Shaping a nanobody against an XRE family regulator

The target is an XRE family transcriptional regulator from Burkholderiaceae.

Target sequence: MQTHYLPHEETNQALAAEPRGFTPSPARFLPKEEVAACVTYRDAVRLCWKHRNPRGMTQRTLAEHLDIPASHLSSMLNEEPVDENGKARQDLPARLIDETQRVAGNRGISQWLMRQARLTIMEEVINSQGNL

Starting nanobody, numbered sequentially along the chain: EVQLVESGGGLVQPGGSLRLSCAASGFIIDDYLMSWVRQAPGKGLEWIGTIFEEDGLAYNPSLKSLVTISRDNSKNTLYLQMNSLRAEDTATYYCAAFSFDLSSNSGSLTAYWGQGTTVTVSS

Here is the predicted structure of the unmutated complex.
């Protein structure tokens, strides 16, 4: 991470508004070990929910923020990806990631996704250089 | 206002090709790690690939032969070219921008997401 540098060196855009939509919460990164233990997207969504703030928040409250039925959210947060009849449970739609993270107050899903990309990017950087 | 708008989705026949666009405003895409991800209906999120500075590319190994990511900095637009499409490629496709702030004290991660564009491969 950069230490004393301001945002990246590109000189521009003094006019650009402060980014919105997915503004990071400075205090709520989840522990790296827990993110690394997430094998699937479902695991990451469940981790985001586990670390919700306040801890007393109910799934019904989150479902109301997401504008989905509480039963659908319950299914998306279930540990088992298939139900007792062998039918796949739905995963959280990607369009709801931003609001889920905002309501839960952490960035666990984005952290999980970036871990996927970071590992591949690091390998590409190593392969494309000769001496780093 | 920061915005990512995906376009180019639609109905396509198996074996077809499609190019998706992601137009960005409110920030310069060259300053970010730009990614494509997708989600099939009811399924989990699948990372497709990421383009970083100096046009370096990293692809999901299982998709690498089927997709090409590029960008046009003069139009502030990211592209995803998909070829030989099959029913399993039916999904909503999203672009996302990620940035790390080295001045942050605990690993600040900025992320912007688009609203998605839907691709349906029907046969």
């Amino acid at each position: 991470m950069q230490t004393h540098y301001l945002p990246h060196e590109e000189t521009n855009q003094a006019l650009a508004a402060e980014p919105r939509g997915f503004t990071p919460s400075p205090a709520r990164f989840l522990p790296k070990e827990e993110v690394a233990a997430c094998v699937t997207y479902r695991d990451a969504v469940r981790l985001c929910w586990k670390h919700r703030n306040p801890r007393g928040m109910t799934q019904r409250t989150l479902a109301e923020h997401l504008d989905i039925p509480a039963s659908h959210l319950s299914s998306m947060l279930n540990e088992e990806p298939v139900d007792e009849n062998g039918k796949a449970r739905q995963d959280l739609p990607a369009r709801l990631i931003d609001e889920t993270q905002r309501v839960a107050g952490n960035r666990g899903i984005s952290q999980w996704l970036m871990r996927q990309a970071r590992l591949t990017i690091m390998e590409e950087v190593i392969n494309s250089q000769g001496n780093l | 206002e920061v915005q990512l708008v995906e376009s180019g989705g639609g109905l396509v026949q198996p074996g077809g090709s499609l190019r998706l666009s992601c137009a960005a405003s409110g920030f310069i895409i060259d300053d970010y790690l730009m990614s494509w991800v997708r989600q099939a209906p009811g399924k989990g999120l699948e990372w497709i690939g990421t383009i970083f500075e100096e046009d370096g590319l990293a692809y999901n190994p299982s998709l690498k032969s089927l997709v090409t990511i590029s960008r046009d900095n003069s139009k502030n637009t990211l592209y995803l070219q998909m070829n030989s499409l099959r029913a399993e490629d039916t999904a909503t496709y999203y672009c996302a921008a990620f940035s790390f702030d080295l001045s942050s004290n605990s690993g600040s991660l900025t992320a912007y997401w688009g609203q998605g564009t839907t691709v349906t491969v029907s046969s």

All structures and outcomes here are computed predictions, with no binding measurements behind them.

Problem 1. Each round alters the best design so far, called the template. Binder Thr50 in CDR2 grazes target Ala117, and Ser106 in CDR3 grazes target Phe29. What follows from Thr50 to Trp with Ser106 to Tyr?

Solution. The pair scores far below the template and is dropped. No reliable binding arrangement emerges. Large rings may crowd the interface, but this round cannot separate their effects.

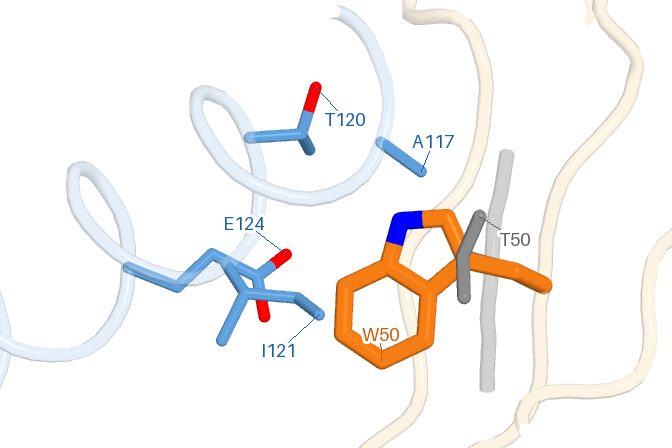
Thr50 to Trp, with the old side chain gray, the new one orange, and target Ala117, Thr120, Ile121 and Glu124 blue. These views use one predicted model apiece and draw its polar contacts as dashes; the text goes by what most predictions agree on, which may be fewer bonds.

Problem 2. What if the only change is Thr50 to Met, at that same light contact with Ala117 on a target helix?

Solution. This is predicted to be very harmful, and Thr50 stays. The complex is again uncertain. Both Met and Trp are larger than Thr, which suggests limited room against the helix.

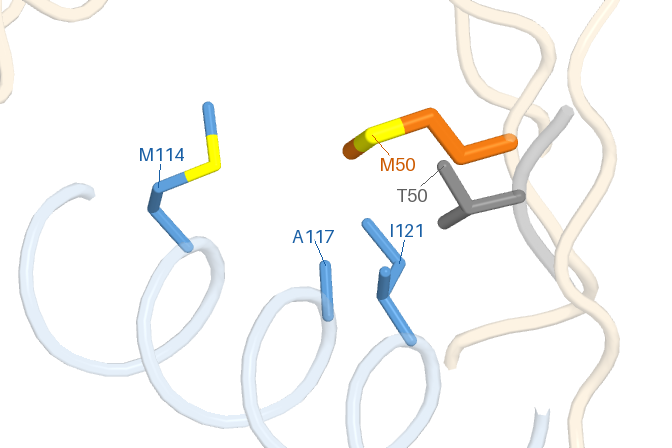
Thr50 to Met beside target Met114, Ala117 and Ile121.

Problem 3. Binder Asp31 in CDR1 has no lasting target contact, while Phe98 in CDR3 rests against target Leu113 and Met114. How do Asp31 to Glu and Phe98 to Asn fare together?

Solution. They underperform badly in silico, give no dependable complex and are discarded. Replacing a ring with a small polar amide beside hydrophobic residues is the likelier cause, though neither change is tested alone.

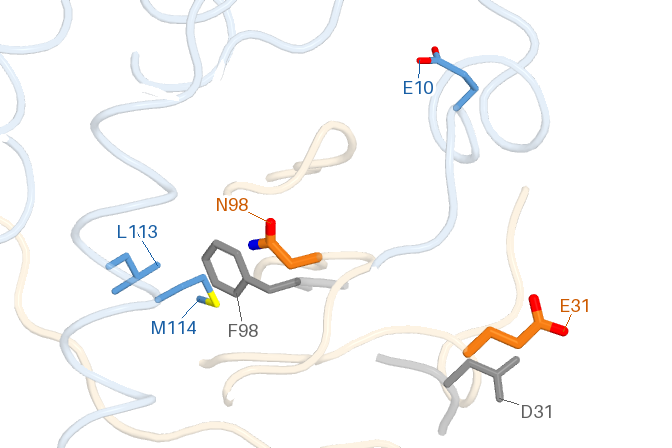
Phe98 to Asn and Asp31 to Glu, with target Glu10, Leu113 and Met114.

Problem 4. Binder Ala111 in CDR3 brushes target Arg107 and Ser110. What does Ala111 to Ser do?

Solution. It is expected to enhance affinity greatly, and the variant becomes the template. Ser111 hydrogen bonds to target Ser110. The binder shifts, so its Trp113 also bonds to Ser110 and its Phe100 meets target Phe29, while its Leu45 leaves target Leu113. The hydroxyl probably suits this polar spot by supplying a bonding partner with little added bulk.

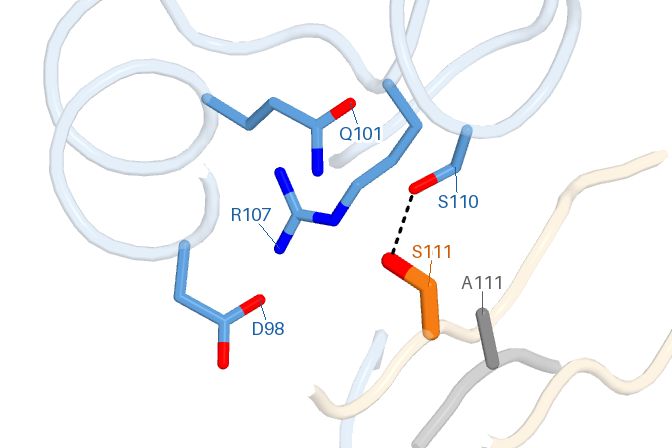
Ala111 to Ser among target Asp98, Gln101, Arg107 and Ser110.

Problem 5. Binder Ser108 in CDR3 lightly contacts Ala27 and Phe29 in a target loop. How does Ser108 to His compare?

Solution. It scores about level with the template and is not kept. His108 lies against target Pro26, and a shift brings binder Leu102 onto target Phe29, but these added contacts yield no clear advantage.

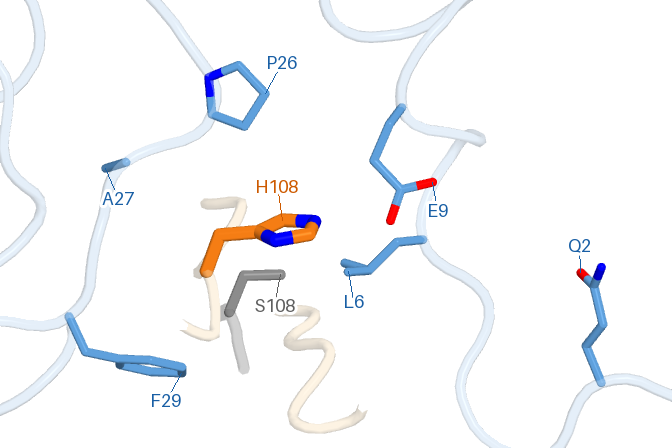
Ser108 to His, with target residues including Pro26, Ala27 and Phe29.

Problem 6. Binder Tyr112 in CDR3 leans on target Pro7. What comes of Tyr112 to Asp?

Solution. The change is predicted to be harmful, so Tyr stays. Asp112 sits near target Asp98, where like charges probably repel. In the shifted complex, binder Ser111 and Trp113 lose their hydrogen bonds to target Ser110, and binder Tyr94 loses its packing against target Arg95.

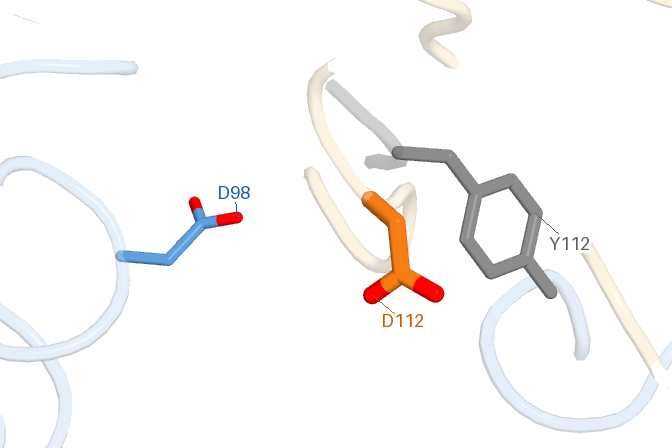
Tyr112 to Asp near target Asp98, with the old binder overlaid on the new pose.

Problem 7. What about Tyr112 to Leu, which replaces the ring touching target Pro7 with a branched hydrocarbon?

Solution. It scores below the template and is set aside. Binder Leu112, Val2, Tyr32 and Ala97 gather on target Phe22, but the shift costs Trp113 its hydrogen bond to target Ser110. Both replacements lose that bond, so Tyr may help hold the binder in position.

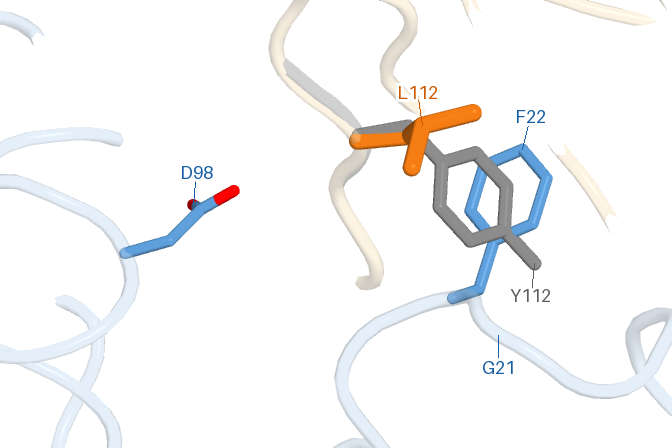
Tyr112 to Leu with target Gly21, Phe22 and Asp98, the old binder overlaid on the new pose.

Problem 8. Binder Gly56 in CDR2 makes no consistent contact, while Leu109 in CDR3 sits against target Phe29, Arg107, Ser110 and Gln111. What happens with Gly56 to Thr plus Leu109 to Val?

Solution. The pair outperforms the template in silico, and both changes carry forward. Thr56 just reaches target Ile121. Val109 still touches Phe29 and Arg107 and forms a backbone hydrogen bond with target Ala27. As the binder shifts, its Gly107 bonds to the backbone of Phe29 and its Leu102 settles against that residue. The shorter Val may let the loops pair more closely, although neither change can be credited alone.

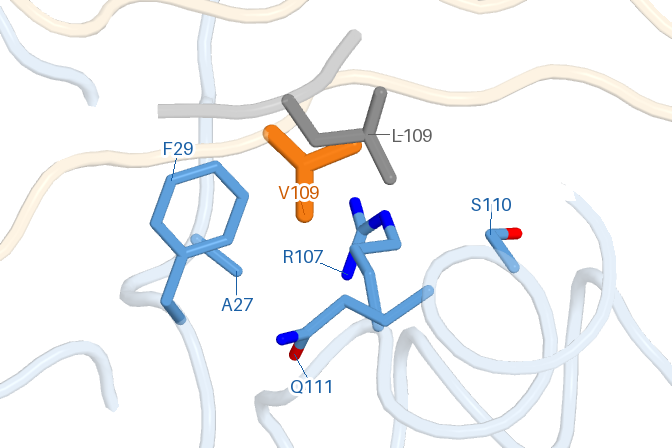
Leu109 to Val among target Ala27, Phe29, Arg107, Ser110 and Gln111.

Problem 9. Binder Phe98 now contacts target Ser110, Leu113 and Met114. How does Phe98 to Trp fare?

Solution. Affinity is expected to fall sharply, and Phe remains. Trp98 lands farther along the target, on Met122, Val125 and Ile126. Binder Val37 and Trp47 lose target Leu113, and binder Phe52 loses target Ala117. The larger ring apparently does not fit the original site, whereas the earlier Asn may have been too small and polar.

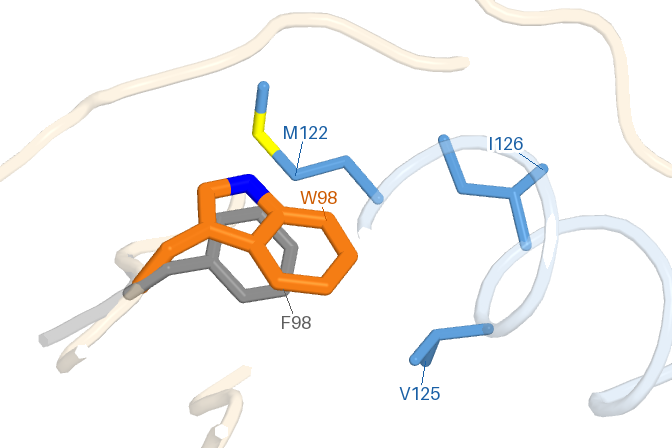
Phe98 to Trp with target Met122, Val125 and Ile126, the old binder overlaid on the new pose.

Problem 10. Binder Ala58 in CDR2 nestles against target Thr120 and Ile121, and Ser111 now hydrogen bonds to target Arg107 and Ser110. What results from Ala58 to His with Ser111 to Asn?

Solution. The variant scores far below the template and is dropped. Its placement is too uncertain for contacts to be read. Both changes enlarge small interface residues, so crowding at either site is plausible.

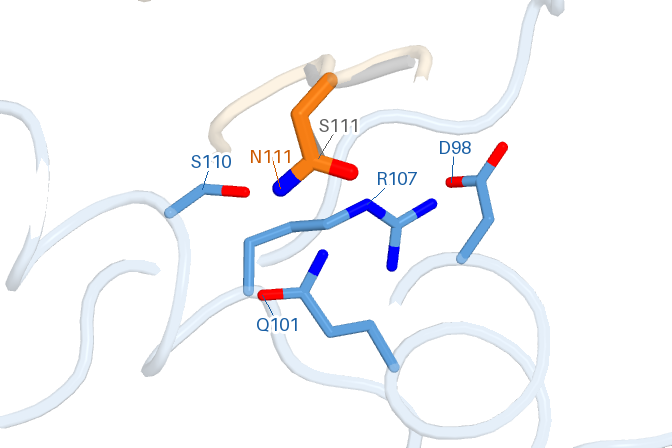
Ser111 to Asn with target Asp98, Gln101, Arg107 and Ser110, the variant overlaid on the earlier pose.

Problem 11. Binder Phe27 in CDR1 has no persistent contact with the target. What is the effect of Phe27 to Tyr?

Solution. It is predicted to be harmless but offers no gain, so the template stands. Tyr27 also lacks a stable partner, though binder Phe52 picks up target Met114. The added hydroxyl probably matters little outside the interface.

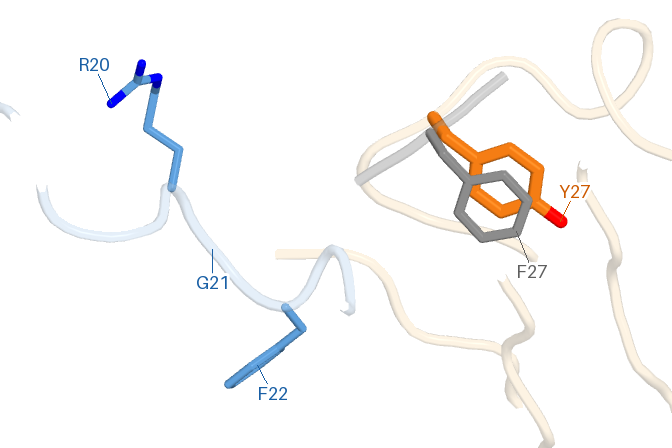
Phe27 to Tyr with target Arg20, Gly21 and Phe22.

Problem 12. Binder Phe52 in CDR2 covers target Ala117 and Ile121, a helical turn apart. What does Phe52 to Ile bring?

Solution. It underperforms by a wide margin in silico and is rejected. Ile52 holds only Ile121, and the binder shifts, losing the hydrogen bonds from Gly107 to target Phe29 and from Trp113 to target Ser110. A broad ring seems to span this helix face in a way that Ile, though also hydrophobic, cannot.

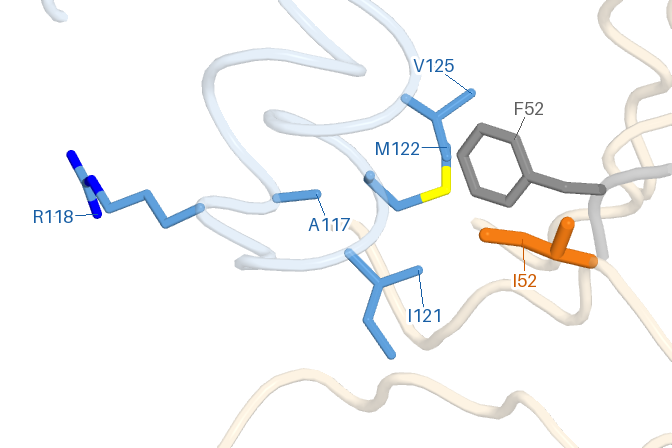
Phe52 to Ile with target Ala117, Arg118, Ile121, Met122 and Val125.

Problem 13. Binder Ser35 in CDR1 makes only glancing contact with target Met114. How does Ser35 to Gly turn out?

Solution. It is expected to reduce affinity, and Ser is retained. Gly35 has no regular target contact, and the binder docks differently. So faint a lost contact hardly explains this, but Gly might loosen the nanobody's own structure.

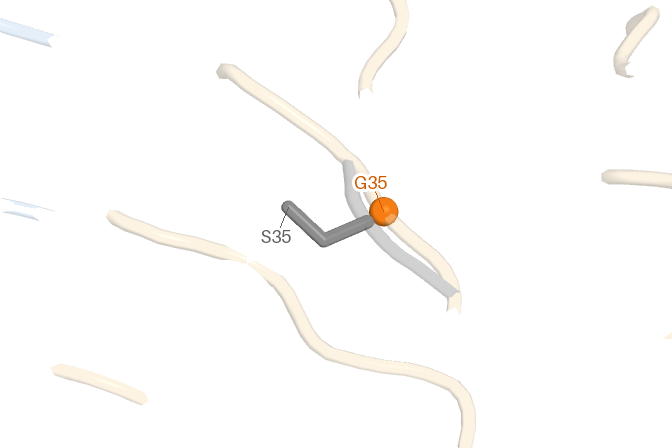
Ser35 to Gly, with the old binder overlaid on the new pose and no target residue near enough to draw.

Problem 14. Binder Leu102 in CDR3 lies against target Phe29. What follows from Leu102 to Thr?

Solution. The change is predicted to be helpful and joins the template. Thr102 has no lasting target contact. Elsewhere, binder Thr56 settles onto target Ile121, while Trp113 loses a backbone hydrogen bond to target Asp98. These contacts do not clearly explain the gain, though a smaller, more polar residue may suit the interface edge.

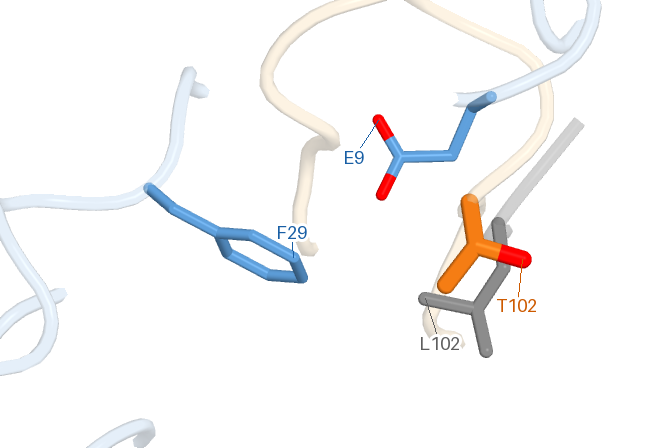
Leu102 to Thr with target Glu9 and Phe29.

Problem 15. In CDR3, binder Ser104 has no stable target partner, and Ser108 skims the target loop from Pro26 to Phe29. What do Ser104 to Gly and Ser108 to Gln do together?

Solution. They score about the same as the template and are not adopted. Gly104 remains unengaged, while Gln108 rests on target Leu6, Pro26 and Ala27. As with His, extra contact from position 108 brings no evident benefit.

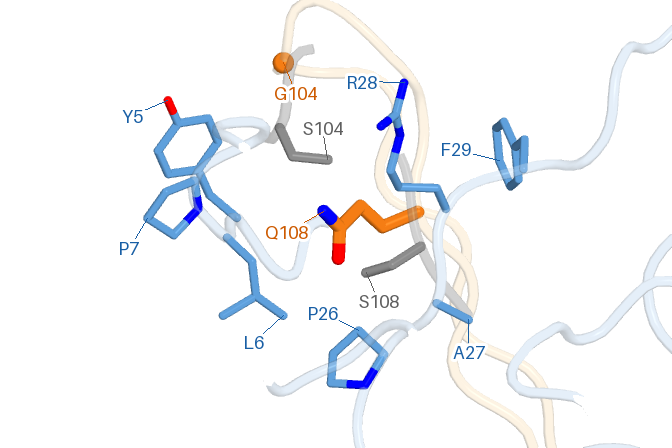
Ser108 to Gln and Ser104 to Gly, with target residues including Leu6, Pro26, Ala27 and Phe29.

The best design carries Gly56 to Thr, Leu102 to Thr, Leu109 to Val and Ala111 to Ser. It scores far above the start, and its interface is predicted with confidence.

Final sequence: EVQLVESGGGLVQPGGSLRLSCAASGFIIDDYLMSWVRQAPGKGLEWIGTIFEEDTLAYNPSLKSLVTISRDNSKNTLYLQMNSLRAEDTATYYCAAFSFDTSSNSGSVTSYWGQGTTVTVSS

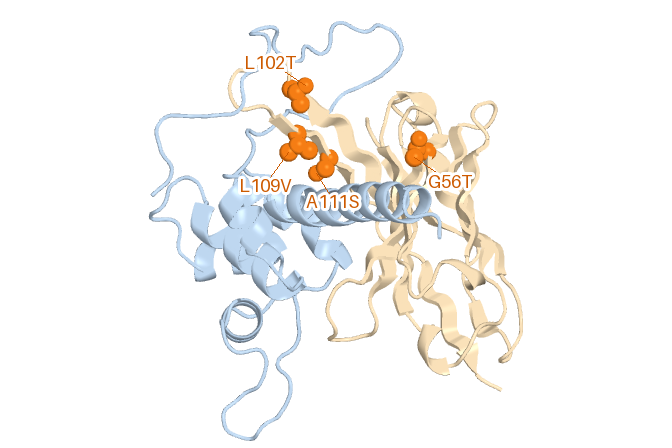
The final complex, with the target pale blue, the binder pale orange and side chains that differ from the start as orange spheres.

The predictions favor a closely fitted, largely hydrophobic surface against the target's helical stretch from Leu113 to Ile121. On the binder, that means Phe at 52 and 98, a compact Thr at 50 and probably a small residue at 58. Framework Val37, Trp47 and Trp113 also cover this stretch, while binder Gln39, Gly42, Gly44 and Tyr94 hydrogen bond to the target between Asp91 and Arg95, although none of these framework positions is varied.

Around target Ser110, the predictions favor a small hydrogen-bonding Ser at binder position 111, with Tyr kept at 112. They also favor binder Val109 and Thr56 as a pair, accompanied by backbone bonds from CDR3 to target Ala27 and Phe29, and they prefer Thr to Leu at 102. Binder positions 27, 104 and 108 tolerate the changes tried. The choices to avoid are extra bulk at 50 or 98, loss of the ring at 52 or 112, Gly at 35, His58 combined with Asn111, and a negative charge near target Asp98.